The target is a bacterial mobilisation domain-containing protein from Actinomycetes.

Target sequence: MTNPEPRRARPVRKLISFSDSEWATVERRMSLAEASSFDEFARRTILDGEVKVRKIAFDPAPLGAELARIGNNINQIARQANTENVATLDEVKYTRQLVREIQALIEQAAKAAE

Starting binder sequence: MTEAERLKARLKALFAELEAVDEGLKESIARAAREDPTPEAKARFERAMAQYGADNYRIIREILETQRRLRREMAR

Co-folded model of the target and the binder:
Amino acid sequence: MTNPEPRRARPVRKLISFSDSEWATVERRMSLAEASSFDEFARRTILDGEVKVRKIAFDPAPLGAELARIGNNINQIARQANTENVATLDEVKYTRQLVREIQALIEQAAKAAE
Amino acid sequence: MTEAERLKARLKALFAELEAVDEGLKESIARAAREDPTPEAKARFERAMAQYGADNYRIIREILETQRRLRREMAR
Repeated sequence: MTNPEPRRARPVRKLISFSDSEWATVERRMSLAEASSFDEFARRTILDGEVKVRKIAFDPAPLGAELARIGNNINQIARQANTENVATLDEVKYTRQLVREIQALIEQAAKAAE
Repeated sequence: MTEAERLKARLKALFAELEAVDEGLKESIARAAREDPTPEAKARFERAMAQYGADNYRIIREILETQRRLRREMAR
């Protein structure tokens, strides 16, 4: 007896290409998941995975450029402080660290938006 | 109070102001990261970034100038 509606359960098809290094990563993940096929692994991973969307209200690239300029200025402040042997060296060190922390926050936000 | 002492006190005050401005940017980034990215949230962060850039640039220039004055004062 033939099924009067034998249709492909999944008629939508898309082609995906991988580099050699990307494919090696896929194979490693398939091995860890004990996946029996790429099709099943990919489908499960895509459907059950989290969609990483840009959830931030700003573009991180212009801010990163501004902070690079500020980092250069702080380096100039540090060079002058060393020349003067003044008591502001601790403040300079703290300011540098704070700028690095801000840069790390921007990098985290950019990666989360990928 | 000597001019050198005044300039050193000015530098410490400028660094404290710079820290406050930089901490304010950290807070603005954290807020923008947890808000929905509406046009209003984007505009709010853009204003905060513009204010940060202006304040940071001004304070850094004042620090550099104050350091130069201190160096001249200590050299006599």

Every structure and binding outcome described here comes from computational prediction, not measurement.

## Variant 1: Ala33Trp/Phe45Leu

Ala33Trp/Phe45Leu is predicted to diminish binding greatly relative to the starting design, which remains the reference. In the binder, Ala33 of helix 1 only grazes target Lys55 and Ile56, while Phe45 of helix 2 rests against target Phe58. The variant cannot be placed reliably on the target. Crowding by tryptophan or loss of the aromatic pairing could be responsible.

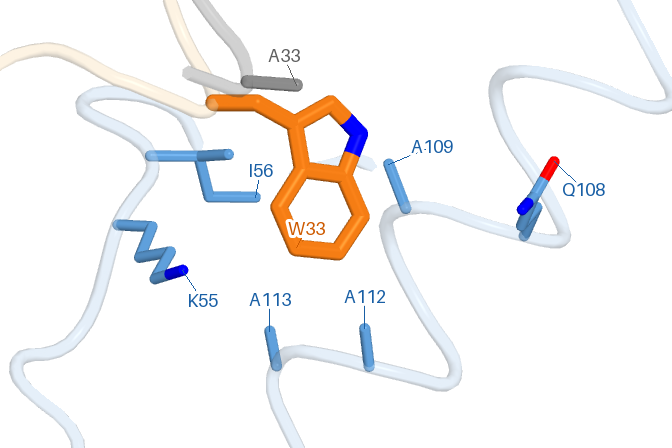
Ala33Trp, with the old side chain in gray, the new one in orange, and target residues including Lys55, Ile56 and Ala109 in blue. Only one of the repeated predictions is pictured each time, with dashes for its possible hydrogen bonds; the description keeps to bonds found in a majority of the models.

## Variant 2: Glu23Gln/Gly53Ile

Glu23Gln/Gly53Ile is predicted to boost binding greatly and becomes the reference. On helix 1, Glu23 lies against target Leu98, whereas Gln23 hydrogen-bonds to target Tyr94. On helix 2, isoleucine packs against target Glu66, which glycine scarcely reaches. Binder Leu25 also gains target Leu63, although binder Ile29 and Gln67 lose some contacts. Filling space and replacing a helix-destabilising glycine may both help, but neither substitution is tested alone.

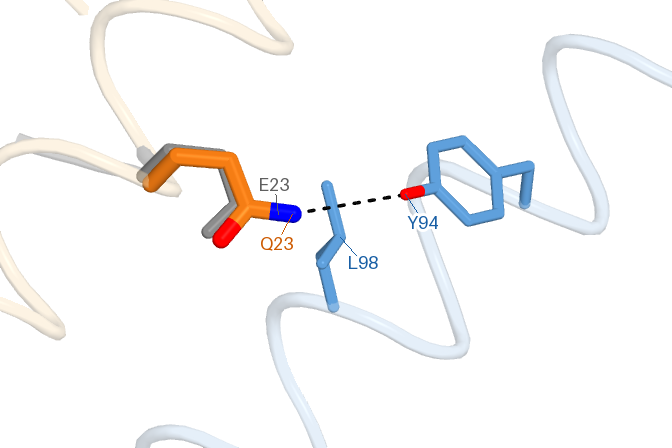
Glu23Gln beside target Tyr94 and Leu98.

## Variant 3: Gln67Phe

With Gln67Phe, predicted binding is sharply diminished. Gln67, late in binder helix 2, touches target Ile77 and hydrogen-bonds to its backbone. Phenylalanine cannot form that bond, and no dependable complex emerges, suggesting that the amide helps fix this end of the binder.

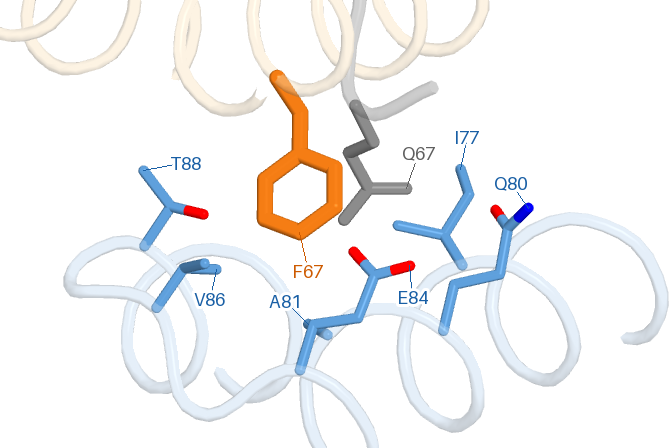
Gln67Phe among target residues including Ile77, Gln80 and Ala81.

## Variant 4: Lys26Phe

Lys26Phe is predicted to diminish binding severely. In helix 1 of the reference, Lys26 forms a salt bridge with target Glu101 and lies along target Ile102 and Leu105. The variant's position is uncertain. Lysine probably suits this site because it combines a greasy stem with a charged tip, while phenylalanine offers only nonpolar surface.

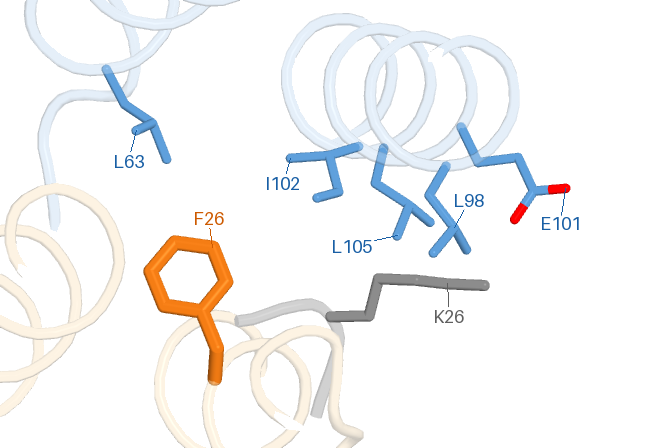
Lys26Phe, overlaid on the reference pose, near target Glu101, Ile102 and Leu105.

## Variant 5: Lys42Met/Phe45Leu

The pair Lys42Met/Phe45Leu is predicted to diminish binding greatly. These helix 2 residues normally meet a target loop, Lys42 at Ala57 and Phe45 at Phe58, and the variant has no well-defined binding mode. Phe45Leu is shared with variant 1, which casts suspicion on the smaller leucine without isolating its effect.

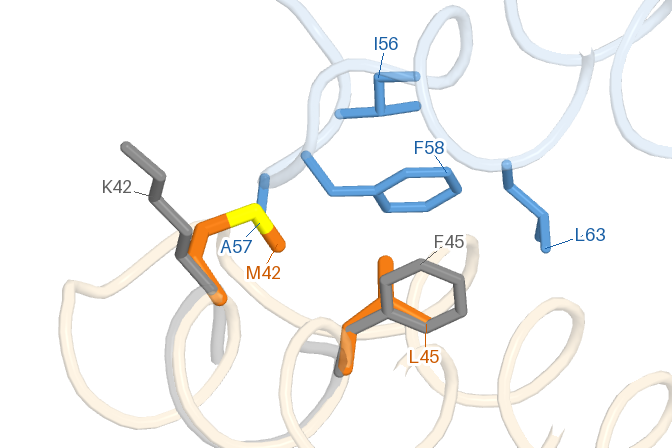
Lys42Met/Phe45Leu, superposed on the reference pose, with target Ile56, Ala57, Phe58 and Leu63.

## Variant 6: Ile60Leu

Ile60Leu leaves predicted binding essentially unchanged and is not carried forward. In helix 2, Ile60 contacts target Asn73 and Ile77; leucine keeps Ile77 and exchanges Asn73 for Ile74. A salt bridge also appears between binder Lys12 and target Glu91. The site seems to accept either of these similarly sized aliphatic side chains.

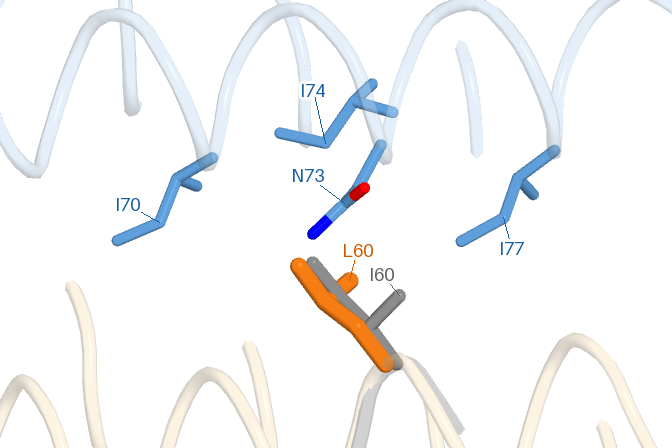
Ile60Leu with target Ile70, Asn73, Ile74 and Ile77.

## Variant 7: Phe45Lys

Binding is predicted to be greatly diminished by Phe45Lys. The helix 2 ring that meets target Phe58 gives way to a flexible, charged chain, and the binder is no longer placed with confidence. This single substitution supports the inference from both leucine-containing variants that position 45 favors an aromatic ring.

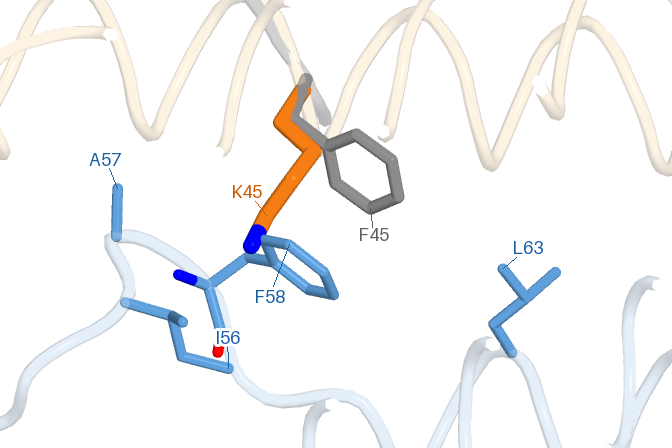
Phe45Lys, overlaid on the reference pose, near target Phe58 and Leu63.

## Variant 8: Ala41Ser/Ile53Glu

Ala41Ser/Ile53Glu is predicted to diminish binding. On helix 2, residue 41 only brushes target Ala57, whether alanine or serine. Glu53 still contacts target Glu66, but now sets one negative charge beside another. Repulsion is a plausible cause, though the serine and some rearranged packing along helix 1 may contribute.

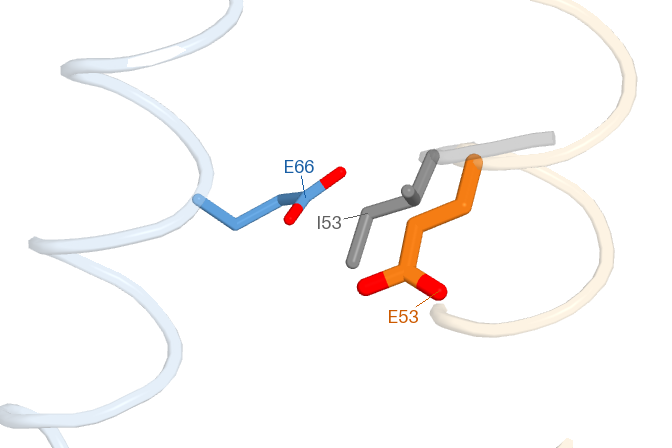
Ile53Glu next to target Glu66.

## Variant 9: Phe15Lys/Gln67Ser

For Phe15Lys/Gln67Ser, the prediction is strongly diminished binding. Phe15 of helix 1 covers target Thr88, Glu91 and Val92; lysine instead forms a salt bridge with Glu91 and touches target Tyr94. Binder Ser67 lacks the glutamine's bond to the target Ile77 backbone. The binder shifts, and its Tyr52 and Asn56 leave target Ile70. The new contacts apparently cannot offset these losses.

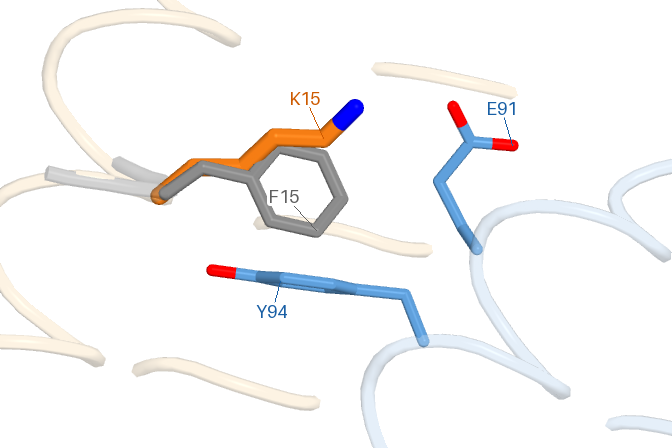
Phe15Lys with target Glu91 and Tyr94, the old binder laid onto the new pose.

## Variant 10: Ala41Ser/Lys42Asp

Together, Ala41Ser/Lys42Asp are predicted to diminish binding. Early in helix 2, residue 41 loses its marginal contact with target Ala57, while Asp42 meets that residue just as lysine does. These small contact changes do not explain the result, and the charge reversal cannot be separated from the serine.

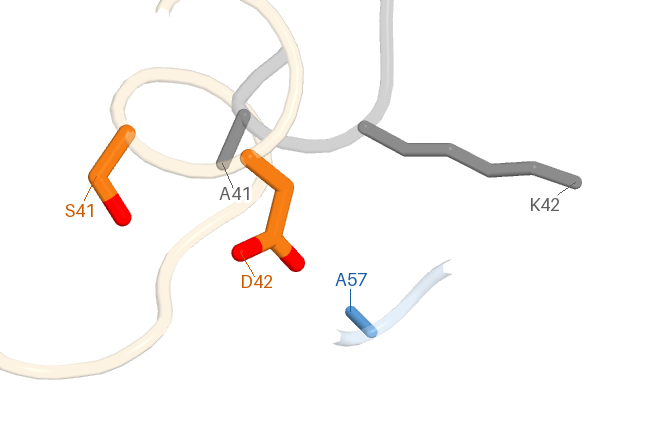
Ala41Ser/Lys42Asp beside target Ala57.

## Variant 11: Ala32Leu/Tyr57Phe

Ala32Leu/Tyr57Phe is predicted to diminish binding steeply. Ala32 of helix 1 sits against target Phe58, and Tyr57 of helix 2 hydrogen-bonds to target Glu66 while covering target Ile70. No reliable arrangement is found for the variant. Phenylalanine lacks the bonding hydroxyl and leucine may crowd Phe58, so either could be at fault.

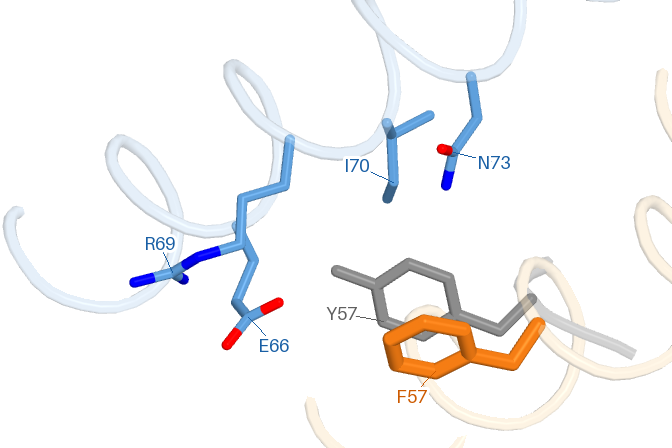
Tyr57Phe, superposed on the reference pose, with target Glu66, Arg69, Ile70 and Asn73.

## Variant 12: Leu18His/Glu19Trp

Predicted binding diminishes with Leu18His/Glu19Trp. Both helix 1 positions keep their target neighbours, Thr95 for residue 18 and Tyr94 and Leu98 for residue 19. However, the glutamate's hydrogen bond to Tyr94 disappears, and binder Tyr52 loses target Ile70. The cost may come from these losses or from histidine's greater polarity.

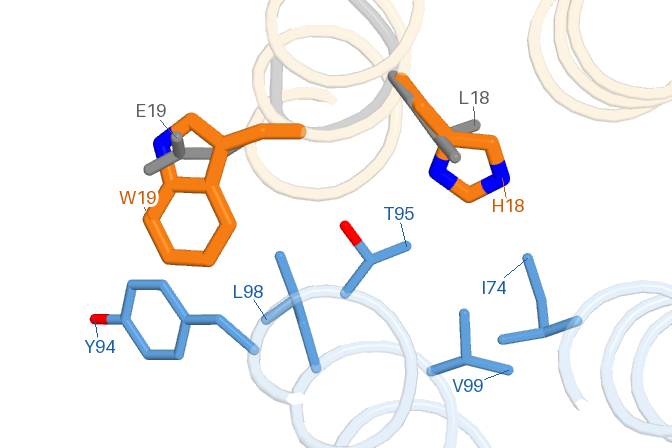
Leu18His/Glu19Trp near target residues including Tyr94, Thr95 and Leu98.

## Variant 13: Ile60Trp/Gln67Val

Ile60Trp/Gln67Val is predicted to diminish binding greatly. Both original helix 2 residues contact target Ile77, and the variant yields no trustworthy complex. Tryptophan may be too large for a site that tolerates leucine. Yet valine, like phenylalanine and serine at position 67, removes the amide that bonds to the target backbone, which might suffice.

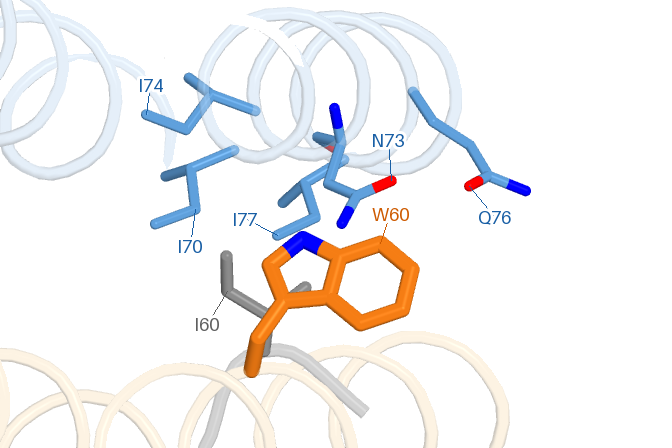
Ile60Trp among target residues including Asn73, Ile74 and Ile77.

## Variant 14: Phe15Arg

On its own, Phe15Arg is predicted to diminish binding drastically. Without the helix 1 ring that lies over target Thr88, Glu91 and Val92, the binder's placement becomes uncertain. Taken with variant 9, this suggests that nonpolar packing matters more here than a positive charge near Glu91.

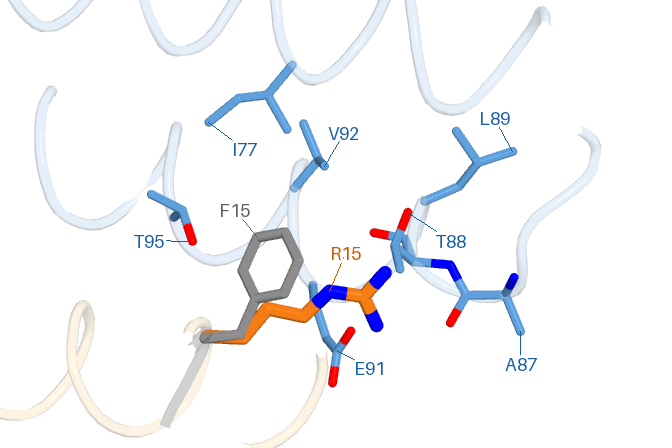
Phe15Arg, overlaid on the reference pose, near target Ile77, Thr88, Glu91 and Val92.

## Variant 15: Ala41Arg

Ala41Arg is predicted to diminish binding. Alanine lightly touches target Ala57, whereas arginine finds no consistent partner; binder Tyr52 and Ile53 meanwhile gain target Leu63. The contacts offer no clear explanation. Since both Ala41Ser variants also lose ground, alanine may help support the beginning of helix 2.

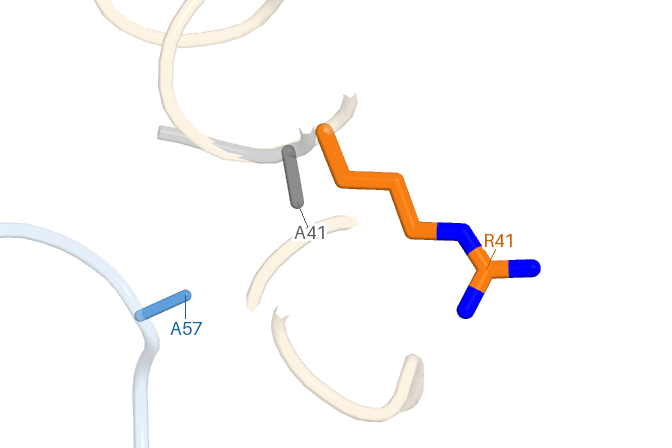
Ala41Arg with target Ala57.

## Variant 16: Ile63Met

Greatly diminished binding is predicted for Ile63Met. Either side chain at this helix 2 position contacts target Ile77, and binder Lys12 even gains a salt bridge with target Glu91, so the contacts do not account for the loss. The branched isoleucine may simply fit better than flexible methionine.

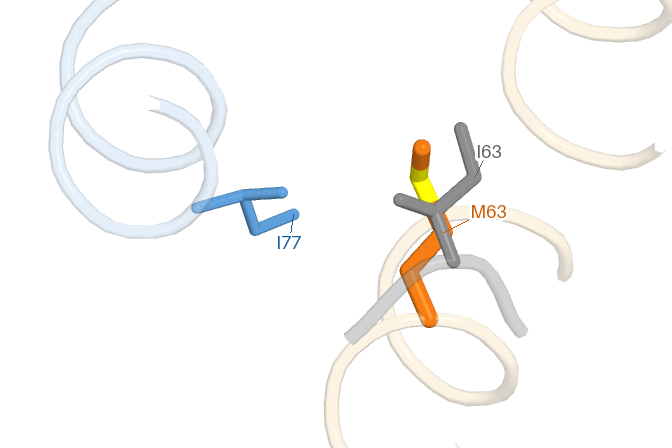
Ile63Met beside target Ile77.

## Variant 17: Leu25Met/Leu70Ser

Leu25Met/Leu70Ser is predicted to boost binding and replaces variant 2 as the reference. In helix 1, Met25 retains the leucine's contacts with target Leu63 and Ile102, while residue 70 of helix 2 has no stable target contact before or after. Elsewhere, binder Met49 gains target Pro62, and binder Tyr52 gains target Leu63 and Ile102. Repacking around the methionine could explain the improvement, but a contribution from serine is not excluded.

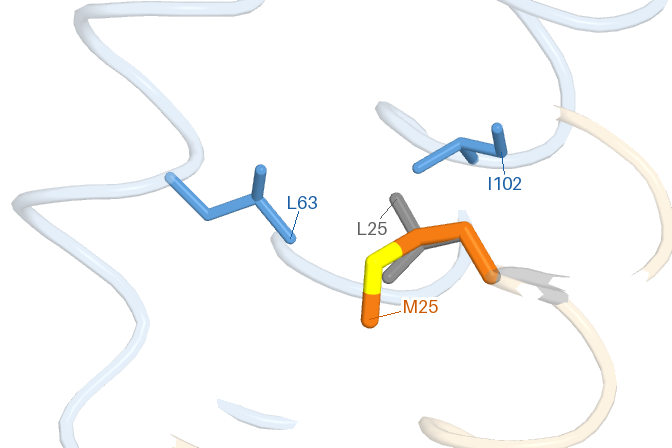
Leu25Met with target Leu63 and Ile102.

## Variant 18: Asp22Leu

Added to this reference, Asp22Leu is predicted to boost binding and is retained. Asp22 of helix 1 holds a charge against target Leu98 and Ile102. Leucine keeps both contacts and adds target Val99, probably matching this hydrophobic patch better. Binder Lys12 gains a salt bridge with target Glu91 and a hydrogen bond to the target Ala87 backbone. Binder Met25 trades its earlier partners for target Leu67, and binder Glu19 loses its hydrogen bond to target Tyr94.

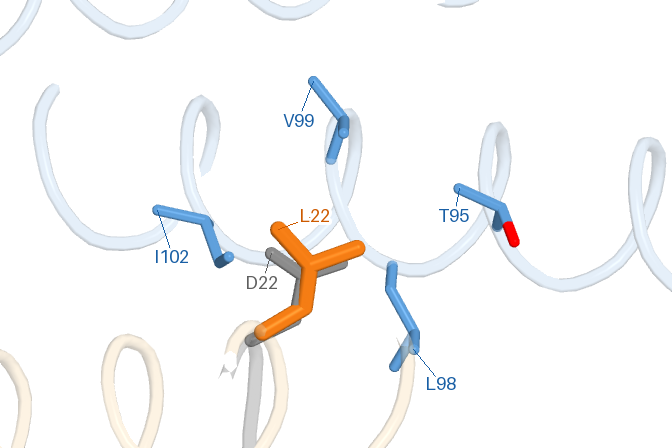
Asp22Leu with target Thr95, Leu98, Val99 and Ile102.

## The final design and the target's preferences

The best design overall is variant 18, which carries Asp22Leu/Glu23Gln/Leu25Met/Gly53Ile/Leu70Ser. Its interface is modelled with confidence, and it is predicted to bind far better than the starting design.

Final binder sequence: MTEAERLKARLKALFAELEAVLQGMKESIARAAREDPTPEAKARFERAMAQYIADNYRIIREILETQRRSRREMAR

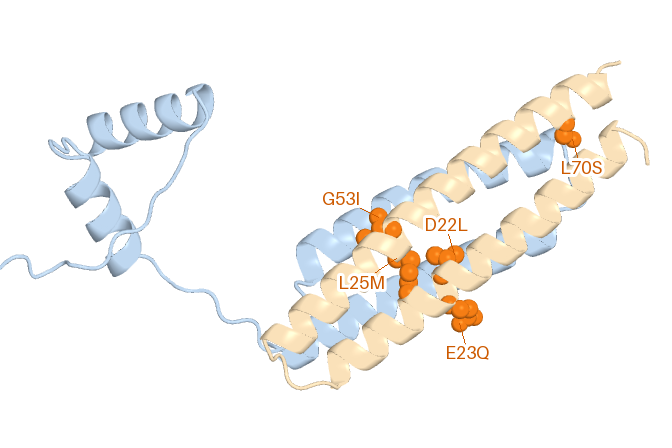
The final complex, with the target in pale blue, the binder in pale orange, and side chains that differ from the start as orange spheres.

The predictions favor two binder helices that present nonpolar side chains to the target's hydrophobic surface. Aromatic rings are preferred at binder position 15, against target Ile77, Thr88 and Val92, and at 45, against target Phe58. Leucine suits position 22, facing target Leu98, Val99 and Ile102. Beside target Ile77, position 60 accepts isoleucine or leucine, while 63 strongly prefers isoleucine to methionine.

Polar groups are favored where they have a specific partner, notably binder Lys26 with target Glu101 and binder Gln67 with the target Ile77 backbone. Binder Gln23, Met25, Ile53 and Tyr57 also appear suitable, though their support comes only from paired substitutions.

The predictions argue against positive charge at binder positions 15 and 45, aspartate at 22, and replacement of Lys26, Ala41 or Gln67. Less certainly, they disfavor an acid at 53, opposite target Glu66, and added bulk at binder positions 32, 33 and 60.